Engineer: The site offers an exposed tryptophan, several positively charged side chains and a glycine-rich loop, so a binder has to accommodate a greasy ring, charges and bare backbone side by side. The target is an Rrf2 family transcriptional regulator from a Lentisphaerota bacterium, possibly just one domain of it.

The target sequence is: MKISTKGRYGLRVLLDVALHEDDGVVSLRDISRRQAISQKYLWQVVTPLKAAGLLRAVRGTQGGYALARAPADISLHDIVKILEGADSIVDCVGSPDACERSVDCVARGAWLQIEEQLDSALKAVTLKSLVEKQRDFESRCSPTYMI

The starting design, a 94-residue minibinder, is: GSKRRRLEELIEDFKEFMELFKEKLQEYKESGKSEEAKKTIYNLMDDFLEYMSNELERDPEFSEEEIEIFEKYKRKFEKFAREGGLEEFLEILQ

Here is the predicted structure of the unmutated complex.
Amino acid sequence: MKISTKGRYGLRVLLDVALHEDDGVVSLRDISRRQAISQKYLWQVVTPLKAAGLLRAVRGTQGGYALARAPADISLHDIVKILEGADSIVDCVGSPDACERSVDCVARGAWLQIEEQLDSALKAVTLKSLVEKQRDFESRCSPTYMI
Amino acid sequence: GSKRRRLEELIEDFKEFMELFKEKLQEYKESGKSEEAKKTIYNLMDDFLEYMSNELERDPEFSEEEIEIFEKYKRKFEKFAREGGLEEFLEILQ
Repeated sequence: MKISTKGRYGLRVLLDVALHEDDGVVSLRDISRRQAISQKYLWQVVTPLKAAGLLRAVRGTQGGYALARAPADISLHDIVKILEGADSIVDCVGSPDACERSVDCVARGAWLQIEEQLDSALKAVTLKSLVEKQRDFESRCSPTYMI
Repeated sequence: GSKRRRLEELIEDFKEFMELFKEKLQEYKESGKSEEAKKTIYNLMDDFLEYMSNELERDPEFSEEEIEIFEKYKRKFEKFAREGGLEEFLEILQ
């Protein structure tokens, strides 16, 4: 599994929205400025996150983006699957119909076990936990030491 | 002053979106006009229309000419979204 720039920036975007949502919805221009991500790239990140129900757009003079789910209900697994896709490590592990003899392959069994452990680890990291870590850093450290 | 600087920022934002949109149109053509590529384009247009609407409402100092420019492009994108067809949209952009 490889985490692309889109996946890394998607996490940063969601974290930025979560950290600033208490002051209202978060504008795309403010995300661009704070995260040093071009608007061109932000469109490619926020659009799939909105389509998947992790972000919602808000209209009006105070318009922008807000979380569509609680931070505790958004995992790193969700973010990776939305932005990187649901591809498995090997072809037949994630799509049983792709190989009729997948249950006969001992090597595929080993890869299945690894993939299950990766999925569990990704699910254990929630947006809420990252927000809490970031706020803890801010309470003890300079803002320049932000994610 | 500050009005001119803000307009320049919006123009740059629009240029960046148009670059992305052109890239996605090229991907759509290369995919053999796949439904996945088409959906990506529709979703991007919808987000851009929302952004334009918010920016028009956010800054009351836009001139009537500036507002008309944004509304012209908004109407073009809305027509594309309602009526379908990327080929018709390319004709509108001429």

Analyst: Its first two helices face the site. All the structures and outcomes here are model predictions, and experiments could show something different.

Engineer: With that design as the baseline, what does isoleucine in place of Glu19 do, on the binder's first helix?

Analyst: Binding is predicted to stay about the same. Glu19 only grazes the target's Lys40, and so does isoleucine. Trading a charge for a hydrocarbon probably matters little with so slight a contact. The baseline stays.

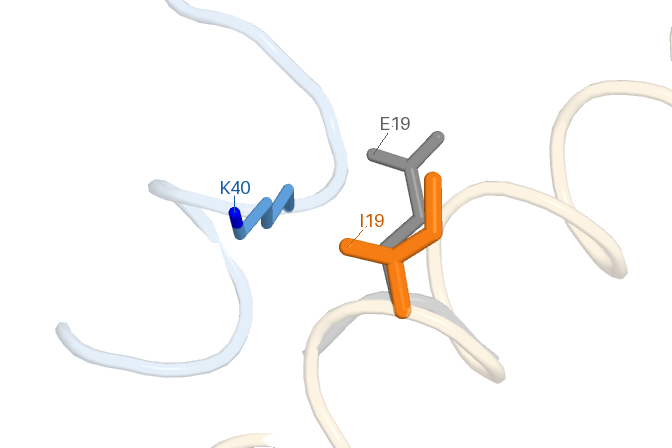
Isoleucine in place of Glu19 near the target's Lys40, with the old side chain gray, the new one orange and target residues blue. Each close-up shows one of several predicted models, with close polar atoms joined by dashes; only those that persist from model to model count as bonds in the text.

Engineer: What about lysine in place of Asp47, on the second helix?

Analyst: That is predicted to destabilize the complex severely. Asp47 rests against the target's Trp43 and Thr47, hydrogen bonds to that threonine and forms a salt bridge with the target's Lys50. The variant has no reliable binding pose, so its contacts are unknown. A long, positive side chain could repel Lys50 or crowd its neighbors. Aspartate stays.

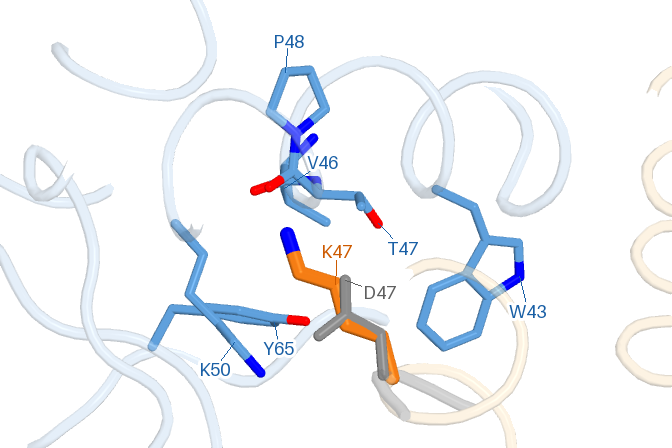
Lysine in place of Asp47, overlaid on the baseline's pose, with the target's Trp43, Thr47 and Lys50.

Engineer: Take two substitutions on the second helix: aspartate in place of Glu50 and arginine in place of Glu57.

Analyst: Together they are predicted to strengthen binding. The shorter Asp50 keeps glutamate's packing and salt bridge with the target's Arg59. Arg57 still lies against the target's Gly60, though it loses the contact with Thr61. Elsewhere, the binder's Tyr51 gains a hydrogen bond to the target's Gln39, while some packing on Gln39 and Trp43 disappears. These contacts offer no clear explanation, and neither substitution can be credited alone. Both enter the baseline.

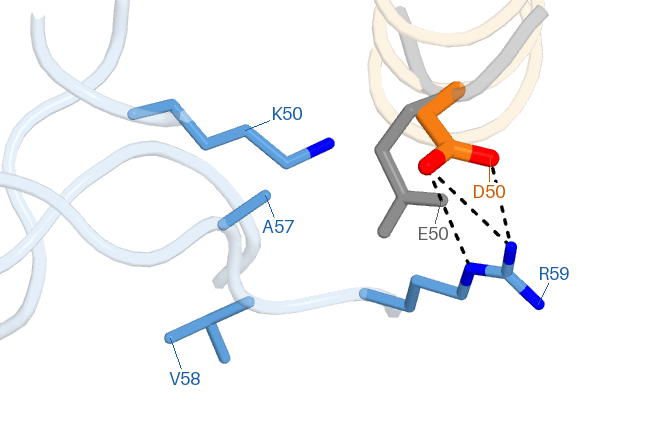
Aspartate in place of Glu50, with the target's Lys50, Ala57, Val58 and Arg59.

Engineer: On the first helix, how does the binder fare with methionine in place of Asp13 and aspartate in place of Glu23?

Analyst: It is far less likely to bind, by the model. In the baseline, Asp13 forms a salt bridge with the target's Arg29 and a hydrogen bond with Gln39, while Glu23 pairs with the target's Lys40. No dependable pose emerges for the variant. Methionine cannot supply the negative charge, and aspartate may fall short of Lys40, but the blame cannot be divided. Neither is kept.

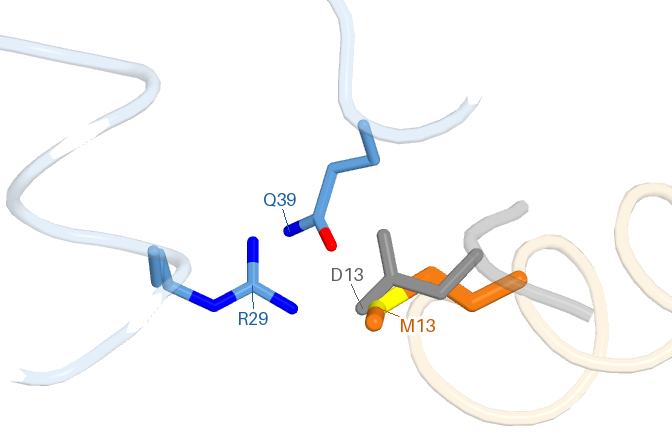
Methionine in place of Asp13, overlaid on the baseline's pose, with the target's Arg29 and Gln39.

Engineer: And tryptophan in place of Tyr51 with leucine in place of Arg57, both on the second helix?

Analyst: The pair is predicted to weaken binding. Tyr51 nestles against the target's Leu28 and Trp43 and hydrogen bonds to Arg29 and Gln39. Tryptophan retains only the Trp43 contact. Leu57 touches the target's Thr61 as well as Gly60, and the binder's Glu9 gains a salt bridge to Arg29 while Glu19 loses one to Lys40. The missing tyrosine contacts are a plausible cause, though leucine could contribute. The baseline is unchanged.

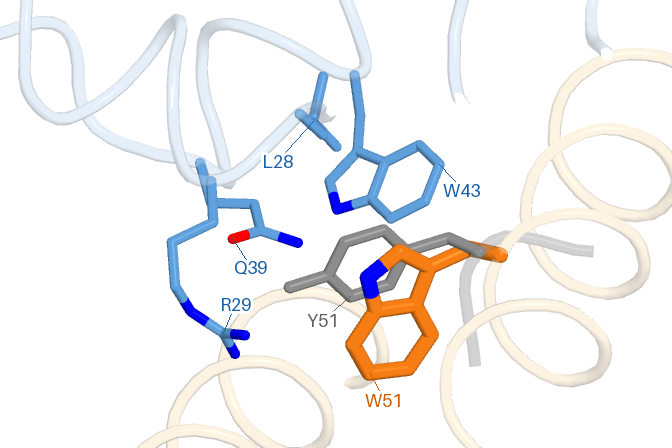
Tryptophan in place of Tyr51, with the target's Leu28, Arg29, Gln39 and Trp43.

Engineer: Does isoleucine in place of Leu20, on the first helix, make a difference?

Analyst: Yes, it is predicted to diminish binding. Leu20 lies across the target's Lys40, Trp43 and Gln44, whereas isoleucine misses Trp43. The two are isomers, but isoleucine branches closer to the backbone, and that shape may fit this surface less well. Leucine remains.

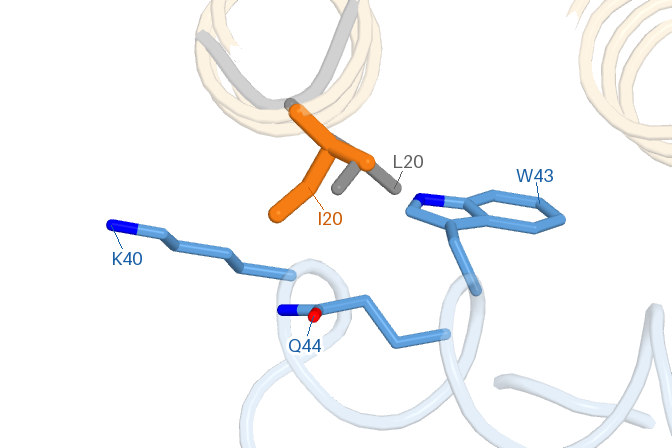
Isoleucine in place of Leu20, with the target's Lys40, Trp43 and Gln44.

Engineer: What follows from glutamine in place of Glu55, on the second helix?

Analyst: This variant is less likely to bind, by the model. Glu55 makes a salt bridge with the target's Arg29, which glutamine merely brushes. Since the side chains are almost the same size, the lost charge is the likely reason. Glutamate is retained.

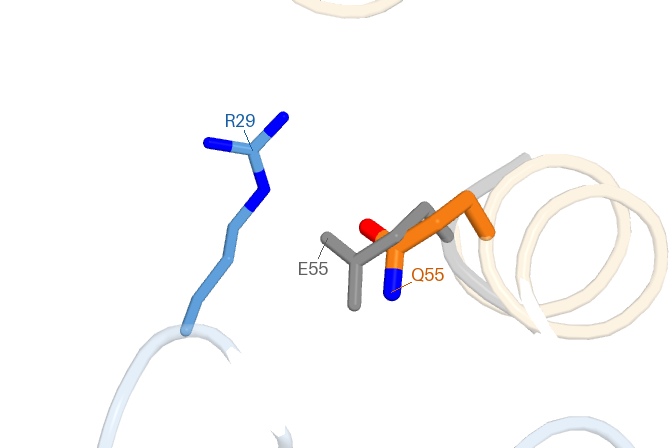
Glutamine in place of Glu55, with the target's Arg29.

Engineer: How about glutamate in place of Lys24, on the first helix?

Analyst: The predicted stability of the complex is essentially unchanged. In this baseline Lys24 makes only a glancing contact with the target's Gln44, and glutamate has no lasting partner on the target. The binder's Asp13 also loses its hydrogen bond to Gln39, at no evident cost. Position 24 seems peripheral enough to tolerate a charge reversal, and the baseline keeps lysine.

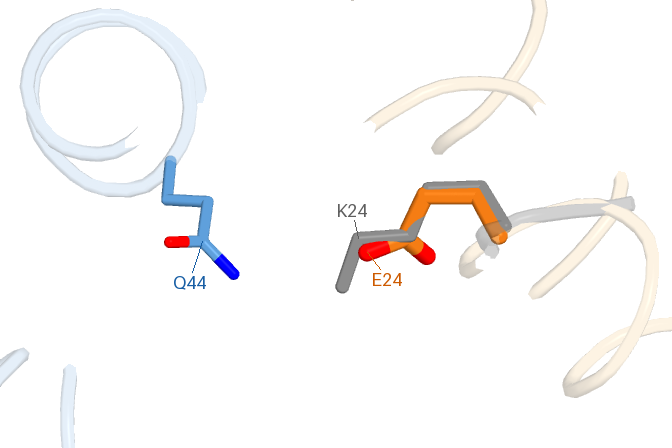
Glutamate in place of Lys24, with the target's Gln44.

Engineer: What happens with asparagine in place of Asp13, on that same helix?

Analyst: The substitution is predicted to destabilize the complex. Asparagine leans on the target's Gln39 but gives up aspartate's hydrogen bond there and its salt bridge with Arg29. The binder's Tyr51 loses its hydrogen bond to Arg29 too. The negative charge may hold the arginine in position for other partners, which would also fit the methionine variant. Asp13 stays.

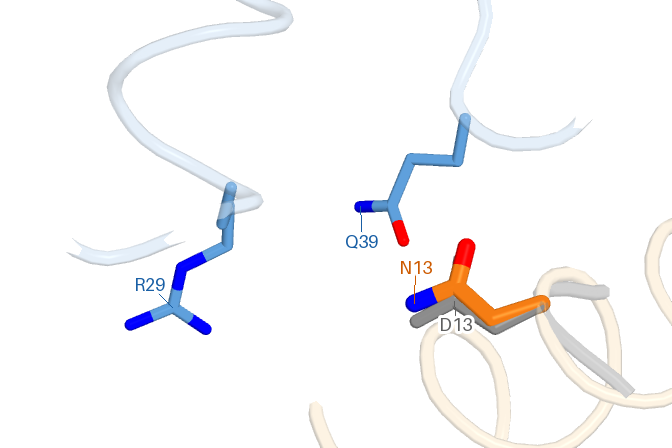
Asparagine in place of Asp13, with the target's Arg29 and Gln39.

Engineer: What does the model make of glutamine in place of Phe48, on the second helix?

Analyst: It is predicted to weaken binding drastically. Phe48 presses against the target's Trp43, and with glutamine the model finds no convincing arrangement of the complex. A polar amide is probably a poor substitute for an aromatic ring beside tryptophan, and it might also disturb the binder's own core. Phenylalanine is kept.

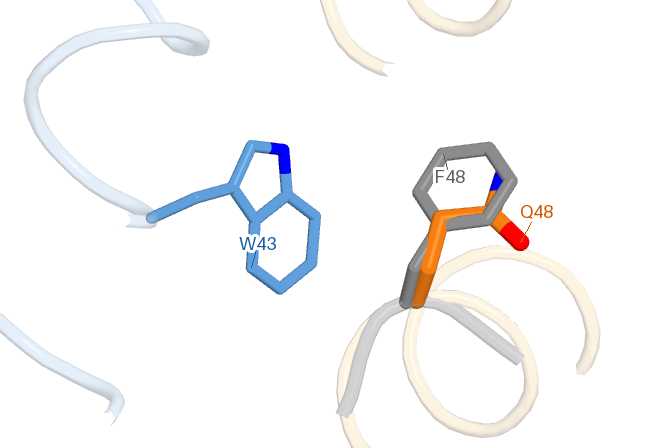
Glutamine in place of Phe48, overlaid on the baseline's pose, with the target's Trp43.

Engineer: And leucine in place of Tyr51, on the same helix?

Analyst: By the model, that binder is much less likely to bind. It has no trustworthy pose in which to inspect contacts. Leucine lacks the ring that spans the target's Leu28 and Trp43, and it cannot hydrogen bond to Arg29 or Gln39. Taken with the tryptophan variant, this suggests that the position needs tyrosine's particular shape and hydroxyl group. The baseline holds.

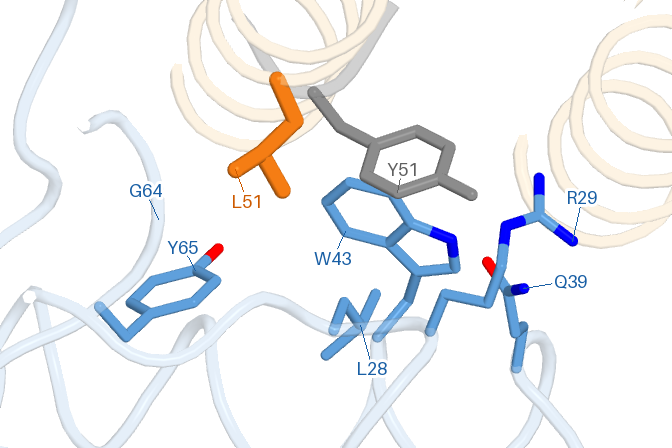
Leucine in place of Tyr51, overlaid on the baseline's pose, with the target's Leu28, Arg29, Gln39 and Trp43.

Engineer: What comes of tyrosine in place of Thr40, also on the second helix?

Analyst: It is predicted to boost binding. The binder's Thr40 has no consistent contact with the target, but the longer tyrosine reaches the target's Thr47. The binder's Asp47 also regains its packing on Trp43, although hydrogen bonds from its Asp13 to the target's Gln39 and from its Glu16 to the target's Lys40 backbone are lost. The added packing probably outweighs those losses. Tyr40 joins the baseline.

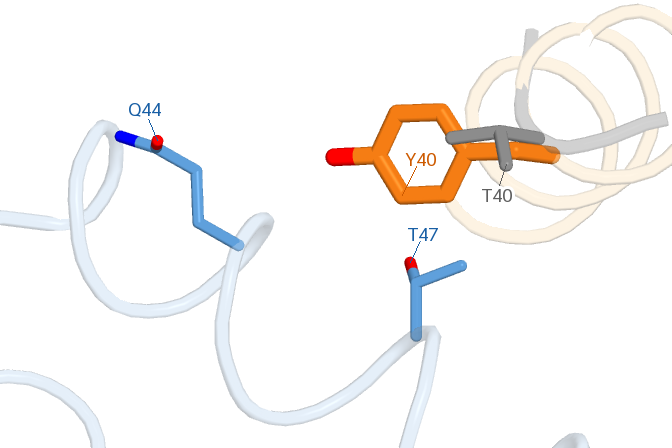
Tyrosine in place of Thr40, with the target's Gln44 and Thr47.

Engineer: Further along that helix, what about glutamine in place of Asn54?

Analyst: Weaker binding is predicted. Asn54 hydrogen bonds to the backbone of the target's Val58 and Gly60 and sits against Arg59 and Gly63. Glutamine keeps only the Gly63 contact, and the binder's Arg58 loses its hydrogen bond to the target's Thr61 backbone. The amide group is the same, so the extra carbon presumably puts it out of register with the loop. Asparagine stays.

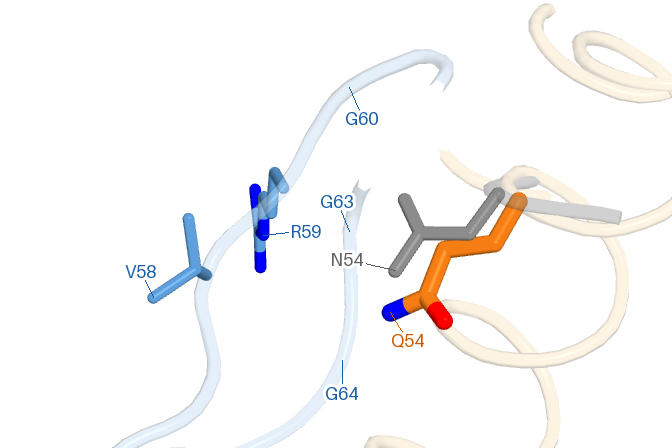
Glutamine in place of Asn54, with the target's Val58, Arg59, Gly60 and Gly63.

Engineer: How does tryptophan in place of Phe17 fare, on the first helix?

Analyst: It is predicted to diminish binding sharply. Either ring packs against the target's Trp43. The binder's Lys24 loses the hydrogen bond and packing it has with the target's Gln44 in this baseline, while Asp13 recovers its bond to Gln39. Those shifts do not explain so large an effect, though the bulkier ring may strain the fit. Phe17 remains.

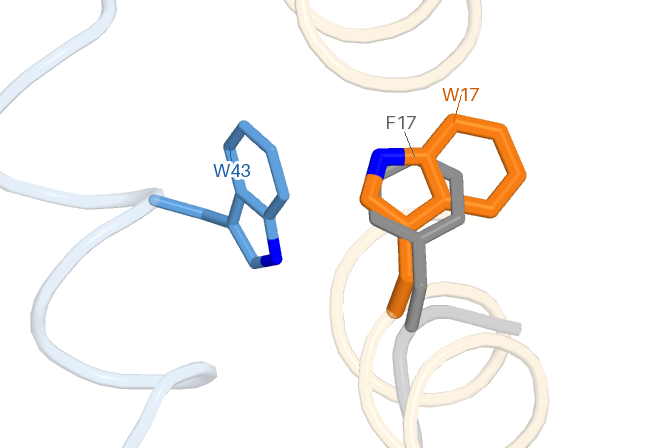
Tryptophan in place of Phe17, with the target's Trp43.

Engineer: What about threonine in place of Asp47, on the second helix?

Analyst: That substitution is predicted to stabilize the complex. The new threonine still packs on the target's Trp43 and hydrogen bonds to the target's Thr47, but gives up packing on the latter and the salt bridge with Lys50. Around it, the binder's Asp13 gains packing on Trp43 and its Leu44 on the target's Thr47, while Leu20 slips off Trp43 and Tyr51 trades its Gln39 hydrogen bond for packing.

A small, neutral side chain may settle more easily beside the tryptophan. Since the salt bridge appears dispensable, the lysine variant probably suffers from its own charge or length. Threonine is carried forward.

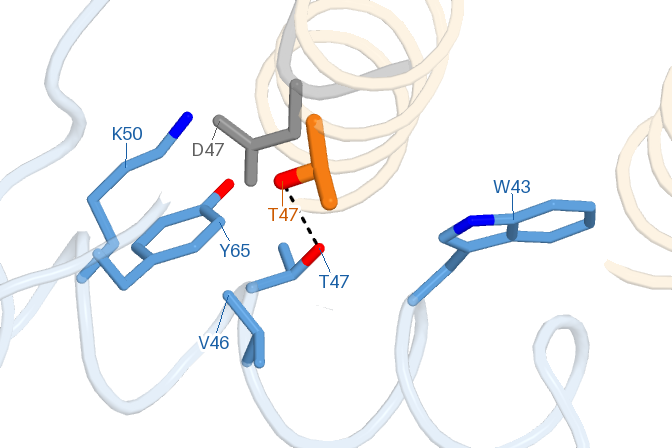
Threonine in place of the binder's Asp47, with the target's Trp43, Thr47 and Lys50.

Engineer: Which design comes out best overall?

Analyst: The one combining Tyr40, Thr47, Asp50 and Arg57. It is predicted to bind far more strongly than the starting design, and the model is confident about its interface.

Its sequence is: GSKRRRLEELIEDFKEFMELFKEKLQEYKESGKSEEAKKYIYNLMDTFLDYMSNELRRDPEFSEEEIEIFEKYKRKFEKFAREGGLEEFLEILQ

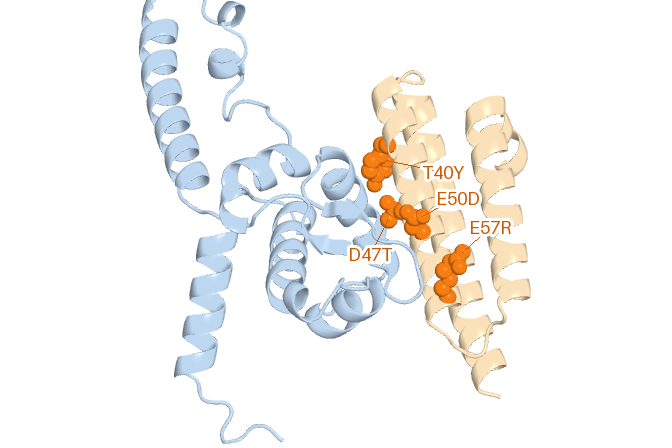
The whole final complex, with the target pale blue, the binder pale orange and the side chains that differ from the start as orange spheres.

Engineer: So what does this target want from a binder?

Analyst: The predictions favor a snug, largely hydrophobic cover for the target's Trp43, built from the binder's Phe17, Leu44, Phe48 and Tyr51, with Leu20 alongside. Tyr51 also supplies a hydroxyl for the target's Arg29, which is best met by negative charges at binder positions 13 and 55. The binder's Glu23 and Asp50 pair with the target's Lys40 and Arg59, although neither is tested alone.

They also favor the short amide of the binder's Asn54 against the loop backbone, a small, neutral hydrogen bonder at position 47, and a ring at position 40 that reaches the target's Thr47. Binder positions 19 and 24 look tolerant. The changes to avoid are neutralizing the acids near Arg29, placing lysine near the target's Lys50, lengthening Asn54, and altering the size, branching or polarity of the hydrophobic side chains around Trp43.